User: I have a 120-residue nanobody and its target, an integrase DNA-binding domain-containing protein from Roseomonas mucosa.

Target: MKVRALLAKGEAKRTSDGGNLYLVVTGPETGNWALRYMREGKAREMGLGAAVLDGRGAGLTLAEARDEAARLVRILRDGGDPLAVWIGME

Starting nanobody: QVQLQESGGGLVQAGGSLRLSCAASGSIYHLYNLDWDRQAPGKQRELVATILILGRTNYADSVKGRFTISRDNAKNTVYLQMNSLKPEDTAVYYCNANAPYEDSKPKRYWGQGTQVTVSS

Modelled complex:
């Protein structure tokens, strides 16, 4: 995935990283990571955080987003609900 | 419907500390992450800290080592501890939380902001 180019272009769209992770661009230099998945027979999309380049700022780099997405996918594969983790961090 | 309410802002001398709170009410169980943003007069809004649903935290370079984001799950509250405050930290601070998209429309909830003023 070419995150720098996608953010610079600023075209409003969702771009897959080849799996459940998507970059959601909403404008020039404005992007968010999202996880797209199936749960209870419905397609769901959840925001993971703002996209940043090279670890600058409070958002997530591609590598950080991939790591977070992998952890969430494991919860889904085990039949869990990643949304439940927000309140009851175990 | 979700409501976010910031509190804890105020006037503080440089070098001082403040703790901001972002209390959530309503159906917050499905929120994914909470961000703290700030906006000074005449400047663009800046994302300063984020805490993700699995506990990862990230910070803007300008606040690393000085600010700490945390959460209290029992109170549905996220905090921003701000230490070693500088005049450049003067801004309105906003919390913002992401929720699952519905019908491909992003869902985002914003608080109304709390003023932080750091005097010399």

How does it sit?

Advisor: All structures and binding effects here are computed, not measured, and numbering runs sequentially along each chain. The nanobody's CDR1 loop lies against target Met46, Gly47, Leu83 and Trp86. CDR2 covers the helix bearing target Leu72, with binder Arg56 forming salt bridges to target Asp67 and Glu68. CDR3 reaches the strand at target Glu45.

User: Binder Asn58 touches target Ala58 and hydrogen-bonds to the Gly59 backbone. What does lysine in its place do?

Advisor: It is predicted to improve binding, making this mutant the current lead. Lysine gives up the hydrogen bond but keeps the Ala58 contact and forms a salt bridge with target Glu64. A long, positive side chain probably suits this acidic helix face.

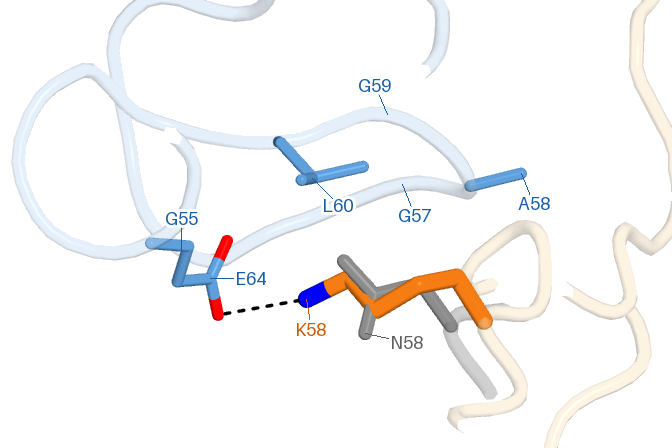
Lysine in place of binder Asn58, near target Ala58, Gly59 and Glu64; close-ups show the old side chain gray, the new one orange and target residues blue. Throughout, dashed lines are the polar contacts of just the one model drawn; the text follows the consensus of the predictions, so the two can differ.

User: What about isoleucine in place of Leu31, which grazes target Trp86, with alanine in place of Ile53, which nestles among target Met46, Leu72, Pro82, Leu83 and Trp86?

Advisor: Predicted binding is essentially unchanged, so neither is kept. Ile31 rests more fully on Trp86, while Ala53 only skims its surroundings. A gain and a loss may cancel.

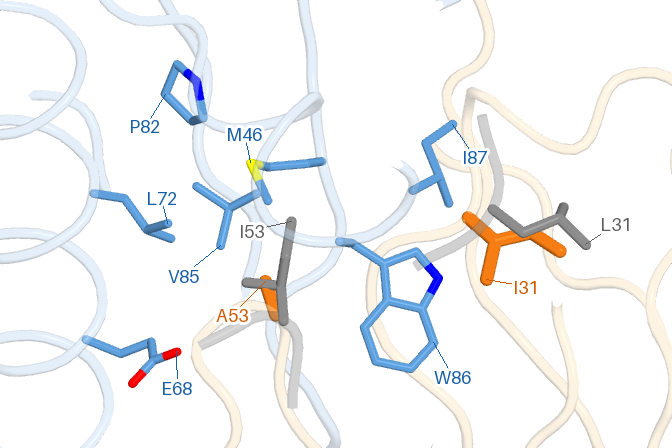
Isoleucine at binder position 31 and alanine at 53, with target Met46, Leu72 and Trp86.

User: And tyrosine in place of Lys58, the partner of target Ala58 and Glu64?

Advisor: That is predicted to impair binding severely, and Lys58 stays. No reliable binding arrangement emerges. Tyrosine cannot form the salt bridge, but neither could asparagine, so the bulky ring may also fit poorly.

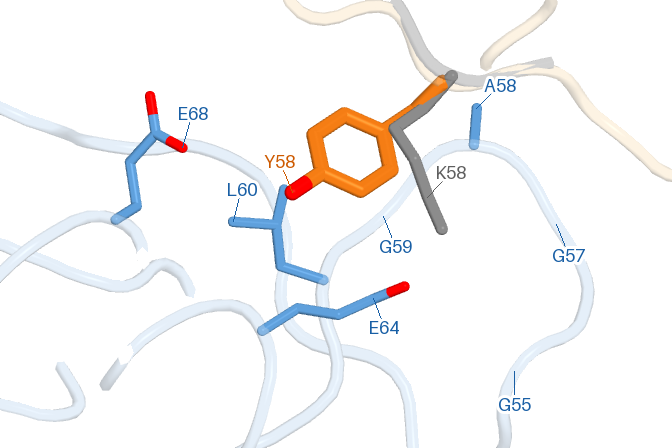
Tyrosine in place of binder Lys58, overlaid on the earlier pose beside target Ala58 and Glu64.

User: Take leucine in place of Tyr29, which has no consistent target contact in the current lead, and glycine in place of Leu52, which leans on target Leu60.

Advisor: The pair is predicted to impair binding greatly and is dropped. The mutant's placement is too uncertain to read contacts from. Glycine removes a hydrophobic side chain and may loosen CDR2, though either mutation could be responsible.

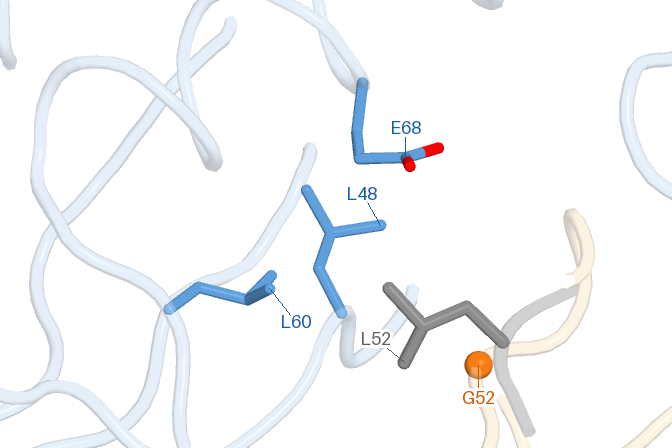
Glycine in place of binder Leu52, with target Leu48, Leu60 and Glu68.

User: Suppose we put isoleucine in place of that same Leu52, and tyrosine in place of Pro106, which makes no lasting contact.

Advisor: Together they are predicted to improve binding greatly, and both enter the current lead. Ile52 touches target Glu68 as well as Leu60. Tyr106 spreads over target Ala34, Glu45, Met46 and Gly47, and binder Asp103 gains a salt bridge to target Lys42. Glycine leaves the strand exposed, plausibly offering a flat seat for a ring, but this mutant cannot divide the credit.

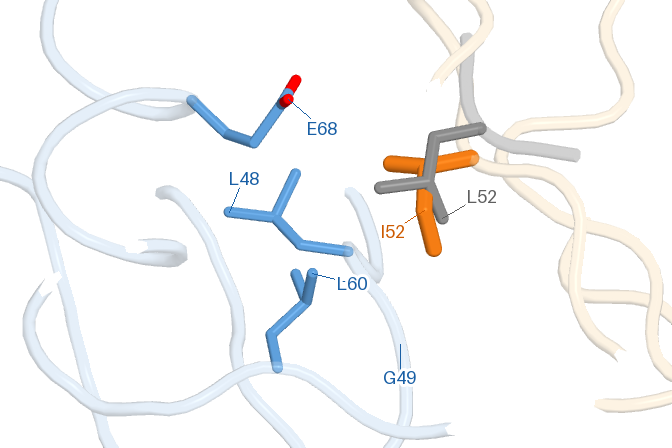
Isoleucine in place of binder Leu52, near target Leu60 and Glu68.

User: Binder Tyr32 lies on target Met46, Gly47 and Leu83, and Ile52 on target Leu60 and Glu68. How do arginine in place of Tyr32 and valine in place of Ile52 fare?

Advisor: They are predicted to impair binding sharply, so the current lead stands. The model finds no trustworthy pose. Arginine may bring a charge into a largely nonpolar patch, or valine may be too short to fill its space.

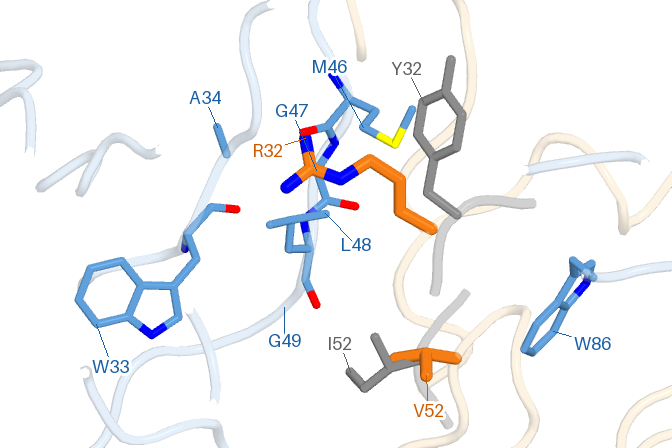
Arginine at binder position 32 and valine at 52, overlaid on the earlier pose near target Met46, Gly47 and Leu48.

User: What of histidine in place of Leu31, which brushes target Trp86, plus isoleucine in place of Leu54, which sits against target Arg71, Leu72, Ile75 and Val85?

Advisor: This combination is predicted to impair binding heavily and is set aside. With no dependable pose, the cause is open. Histidine is more polar than leucine, and isoleucine branches nearer the backbone, which might strain the CDR2 turn.

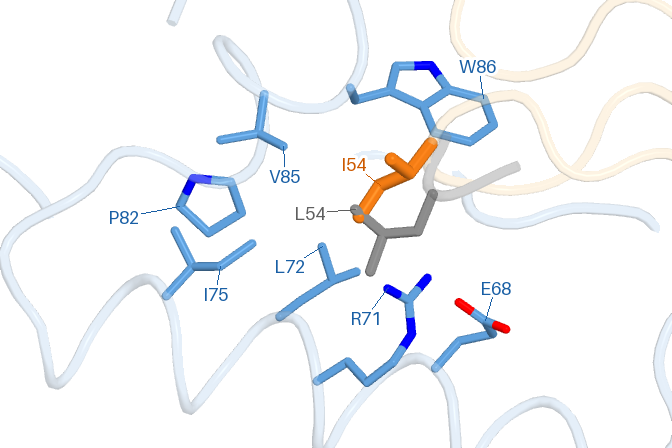
Isoleucine in place of binder Leu54, among target Arg71, Leu72, Ile75 and Val85.

User: Consider isoleucine in place of Leu31 again, now with tyrosine in place of Asn33. The old residues only graze the target, Leu31 at Trp86 and Asn33 at Gly47, Leu48 and Gly49.

Advisor: These are predicted to improve binding, and both are carried forward. Ile31 settles onto Trp86, and Tyr33 covers the stretch that asparagine hardly reached. Binder Asn98 also gains a hydrogen bond to the target Gly47 backbone. Closer packing at both sites probably helps, though neither mutation is tested alone.

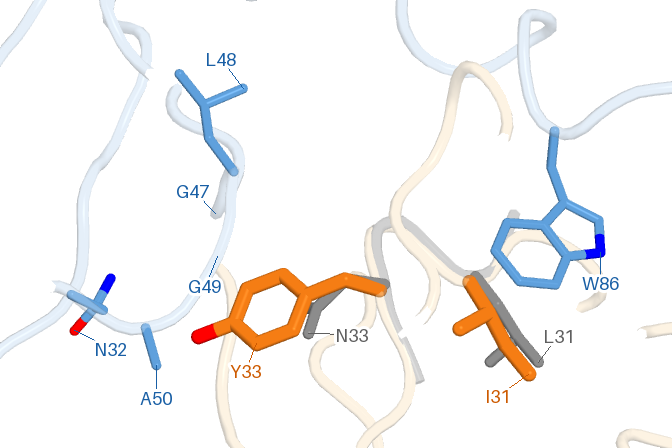
Tyrosine at binder position 33 and isoleucine at 31, with target Gly47, Leu48, Gly49 and Trp86.

User: Given that bond to target Gly47, what happens with glutamine in place of Asn98?

Advisor: It is predicted to impair binding, so Asn98 remains. Glutamine loses the bond and only brushes target Asn32 and Gly47. The extra carbon probably puts the amide out of position.

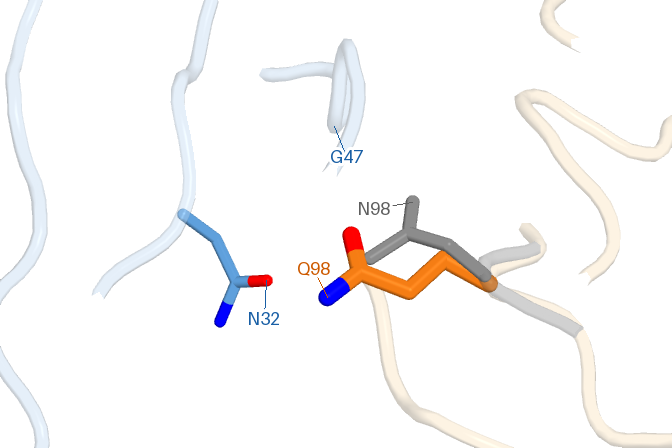
Glutamine in place of binder Asn98, near target Asn32 and Gly47.

User: And asparagine in place of binder Tyr32, which now contacts target Met46 and Leu83?

Advisor: This mutation is predicted to improve binding and joins the current lead. Asparagine keeps only the Met46 contact, but binder Gly26 and Ser27 gain backbone hydrogen bonds to target Glu90. A smaller residue may let CDR1 settle along the target's end segment.

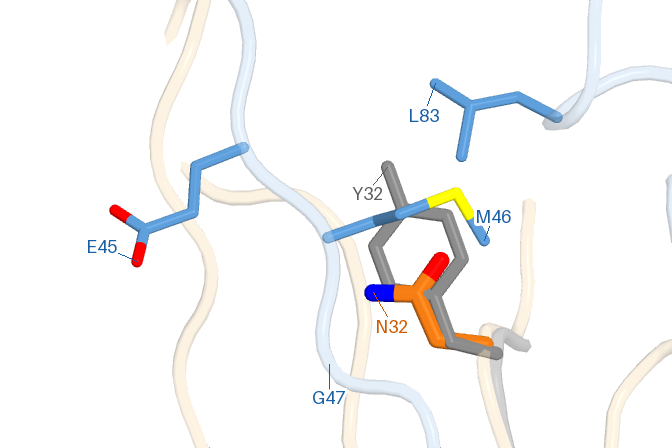
Asparagine in place of binder Tyr32, with target Met46, Gly47 and Leu83.

User: Binder Leu54 rests on target Arg71, Leu72 and Val85. How about lysine in its place?

Advisor: Lysine is predicted to impair binding drastically and is not retained. The nanobody adopts a different pose, with Lys54 against target Arg71 and close to target Arg74. Lost hydrophobic packing and repulsion between positive charges are the likely costs.

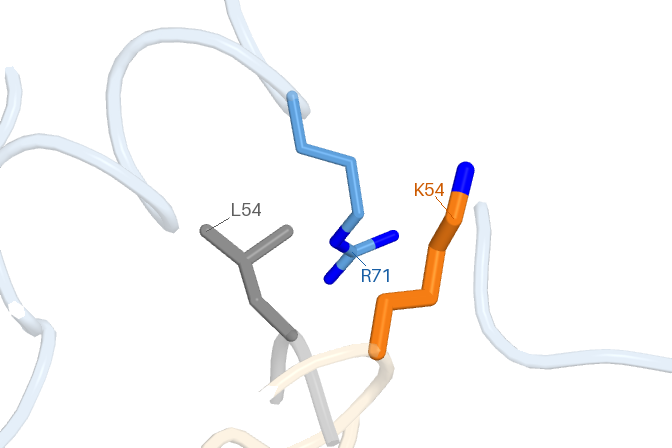
Lysine in place of binder Leu54, beside target Arg71, with the old binder overlaid on the new pose.

User: What about tryptophan in place of Tyr106, which hydrogen-bonds to target Asn32 and covers target Ala34, Glu45, Met46 and Gly47?

Advisor: It is predicted to impair binding greatly, so tyrosine stays. Tryptophan hydrogen-bonds to Glu45 instead and loses Ala34 and Met46, while binder Asp103 and Ser104 let go of target Arg44. The larger ring seems to fit badly and unsettle CDR3.

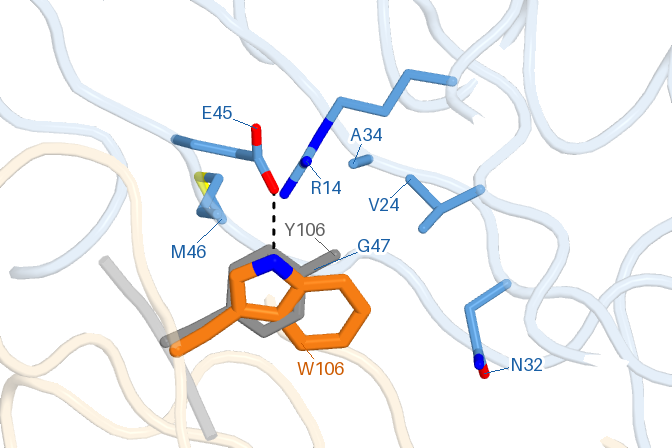
Tryptophan in place of binder Tyr106, with target Asn32, Ala34, Glu45 and Met46.

User: Ile52 meets target Leu60 and Glu68, and Ile53 meets target Met46, Leu72, Val85 and Trp86. What do histidine in place of Ile52 and serine in place of Ile53 do?

Advisor: They are predicted to impair binding severely, and both are discarded. His52 hydrogen-bonds to the target Gly59 backbone and Ser53 to target Glu68, but the pose shifts and CDR1 loses its bonds to target Glu90. The new polar contacts apparently cannot replace hydrophobic packing.

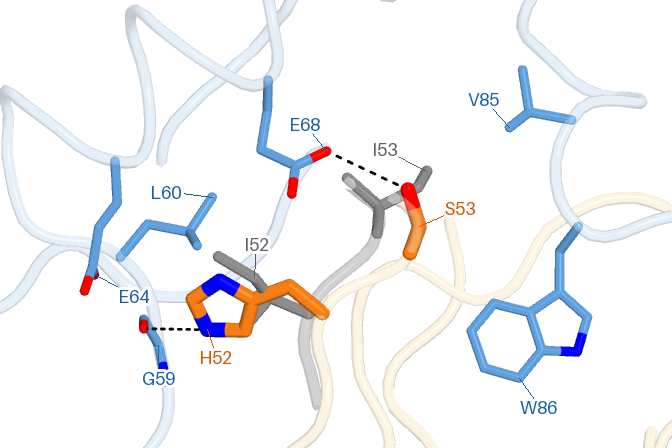
Histidine at binder position 52 and serine at 53, near target Gly59, Leu60 and Glu68, with the old binder overlaid on the new pose.

User: How about tryptophan in place of Ser27, whose backbone pairs with target Glu90, and tyrosine in place of Lys105, which skims target Glu45?

Advisor: The pair is predicted to impair binding, leaving the current lead as it is. Trp27 finds no stable contact, binder Gly26 also loses Glu90, and Tyr105 still only skims Glu45. Disturbed backbone pairing is the likelier cause, though the mutations are not separated.

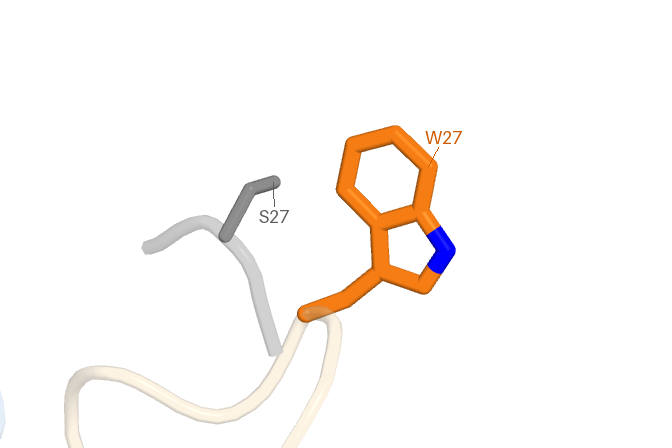
Tryptophan in place of binder Ser27, with the old binder overlaid on the new pose and no target residue near enough to draw.

User: And phenylalanine in place of Tyr106, with its bond to target Asn32 and its seat on the Glu45 strand?

Advisor: That is predicted to impair binding, though less than tryptophan, and is not kept. The ring still meets target Ala34, Glu45 and Met46, but loses Gly47 and the Asn32 bond, suggesting that the hydroxyl matters. CDR1's bonds to target Glu90 also vanish, which the local contacts do not explain.

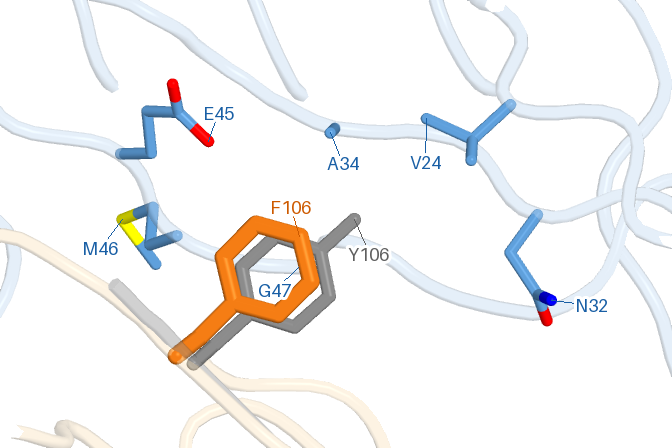
Phenylalanine in place of binder Tyr106, with target Asn32, Ala34, Met46 and Gly47.

User: Binder Tyr29 now lies against target Gly88 and pairs with its backbone. What does arginine in its place do?

Advisor: Arginine is predicted to impair binding, so Tyr29 stays. It only grazes target Trp86 and Ile87, and the backbone bonds to target Gly88 and Glu90 disappear. The ring may help hold CDR1 in register.

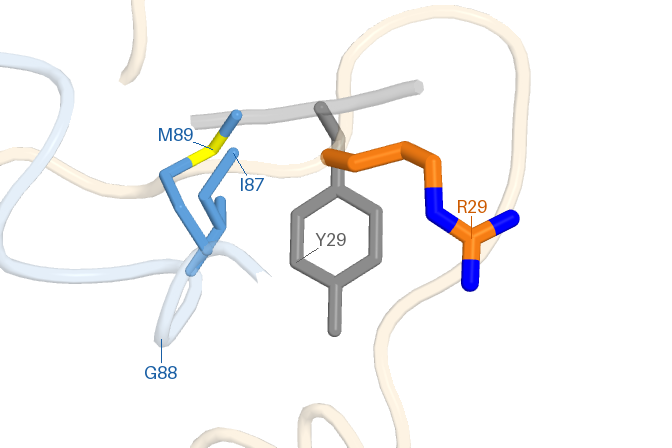
Arginine in place of binder Tyr29, near target Ile87, Gly88 and Met89.

User: Which design is best overall, and what does this target want?

Advisor: The best carries Ile31, Asn32, Tyr33, Ile52, Lys58 and Tyr106. It is predicted to bind far better than the start, with a confidently modelled interface.

Final nanobody: QVQLQESGGGLVQAGGSLRLSCAASGSIYHINYLDWDRQAPGKQRELVATIIILGRTKYADSVKGRFTISRDNAKNTVYLQMNSLKPEDTAVYYCNANAPYEDSKYKRYWGQGTQVTVSS

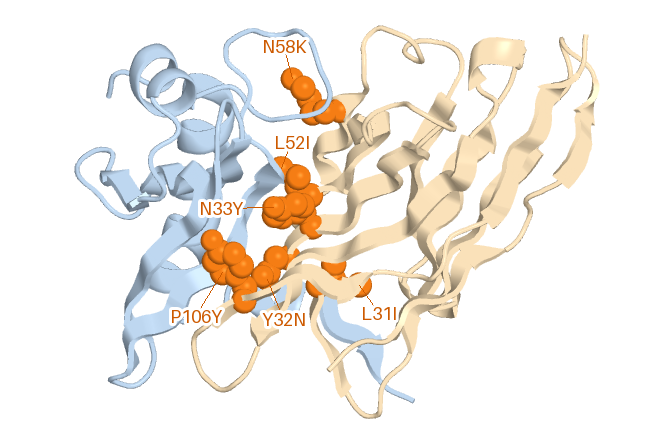
The final complex, with the target pale blue, the binder pale orange and side chains that differ from the start as orange spheres.

The predictions favor a hydrophobic center, with binder Ile31 on target Trp86 and binder Ile52, Ile53 and Leu54 against target Leu60, Leu72 and Val85, although several of these were only changed in pairs. Beside it, they favor positive residues at binder positions 56 and 58, facing target Glu64, Asp67 and Glu68. The strand around target Gly47 suits tyrosines at binder positions 33 and 106 and a short amide at 98. Binder Asn32 and Tyr29 appear to support CDR1's backbone pairing along target Trp86 to Glu90.

They disfavor a positive charge at binder position 54, a tyrosine at 58, a longer amide at 98, a larger or hydroxyl-free ring at 106, polar residues at 52 and 53 together, and mutations that pull CDR1 away from the target's end segment.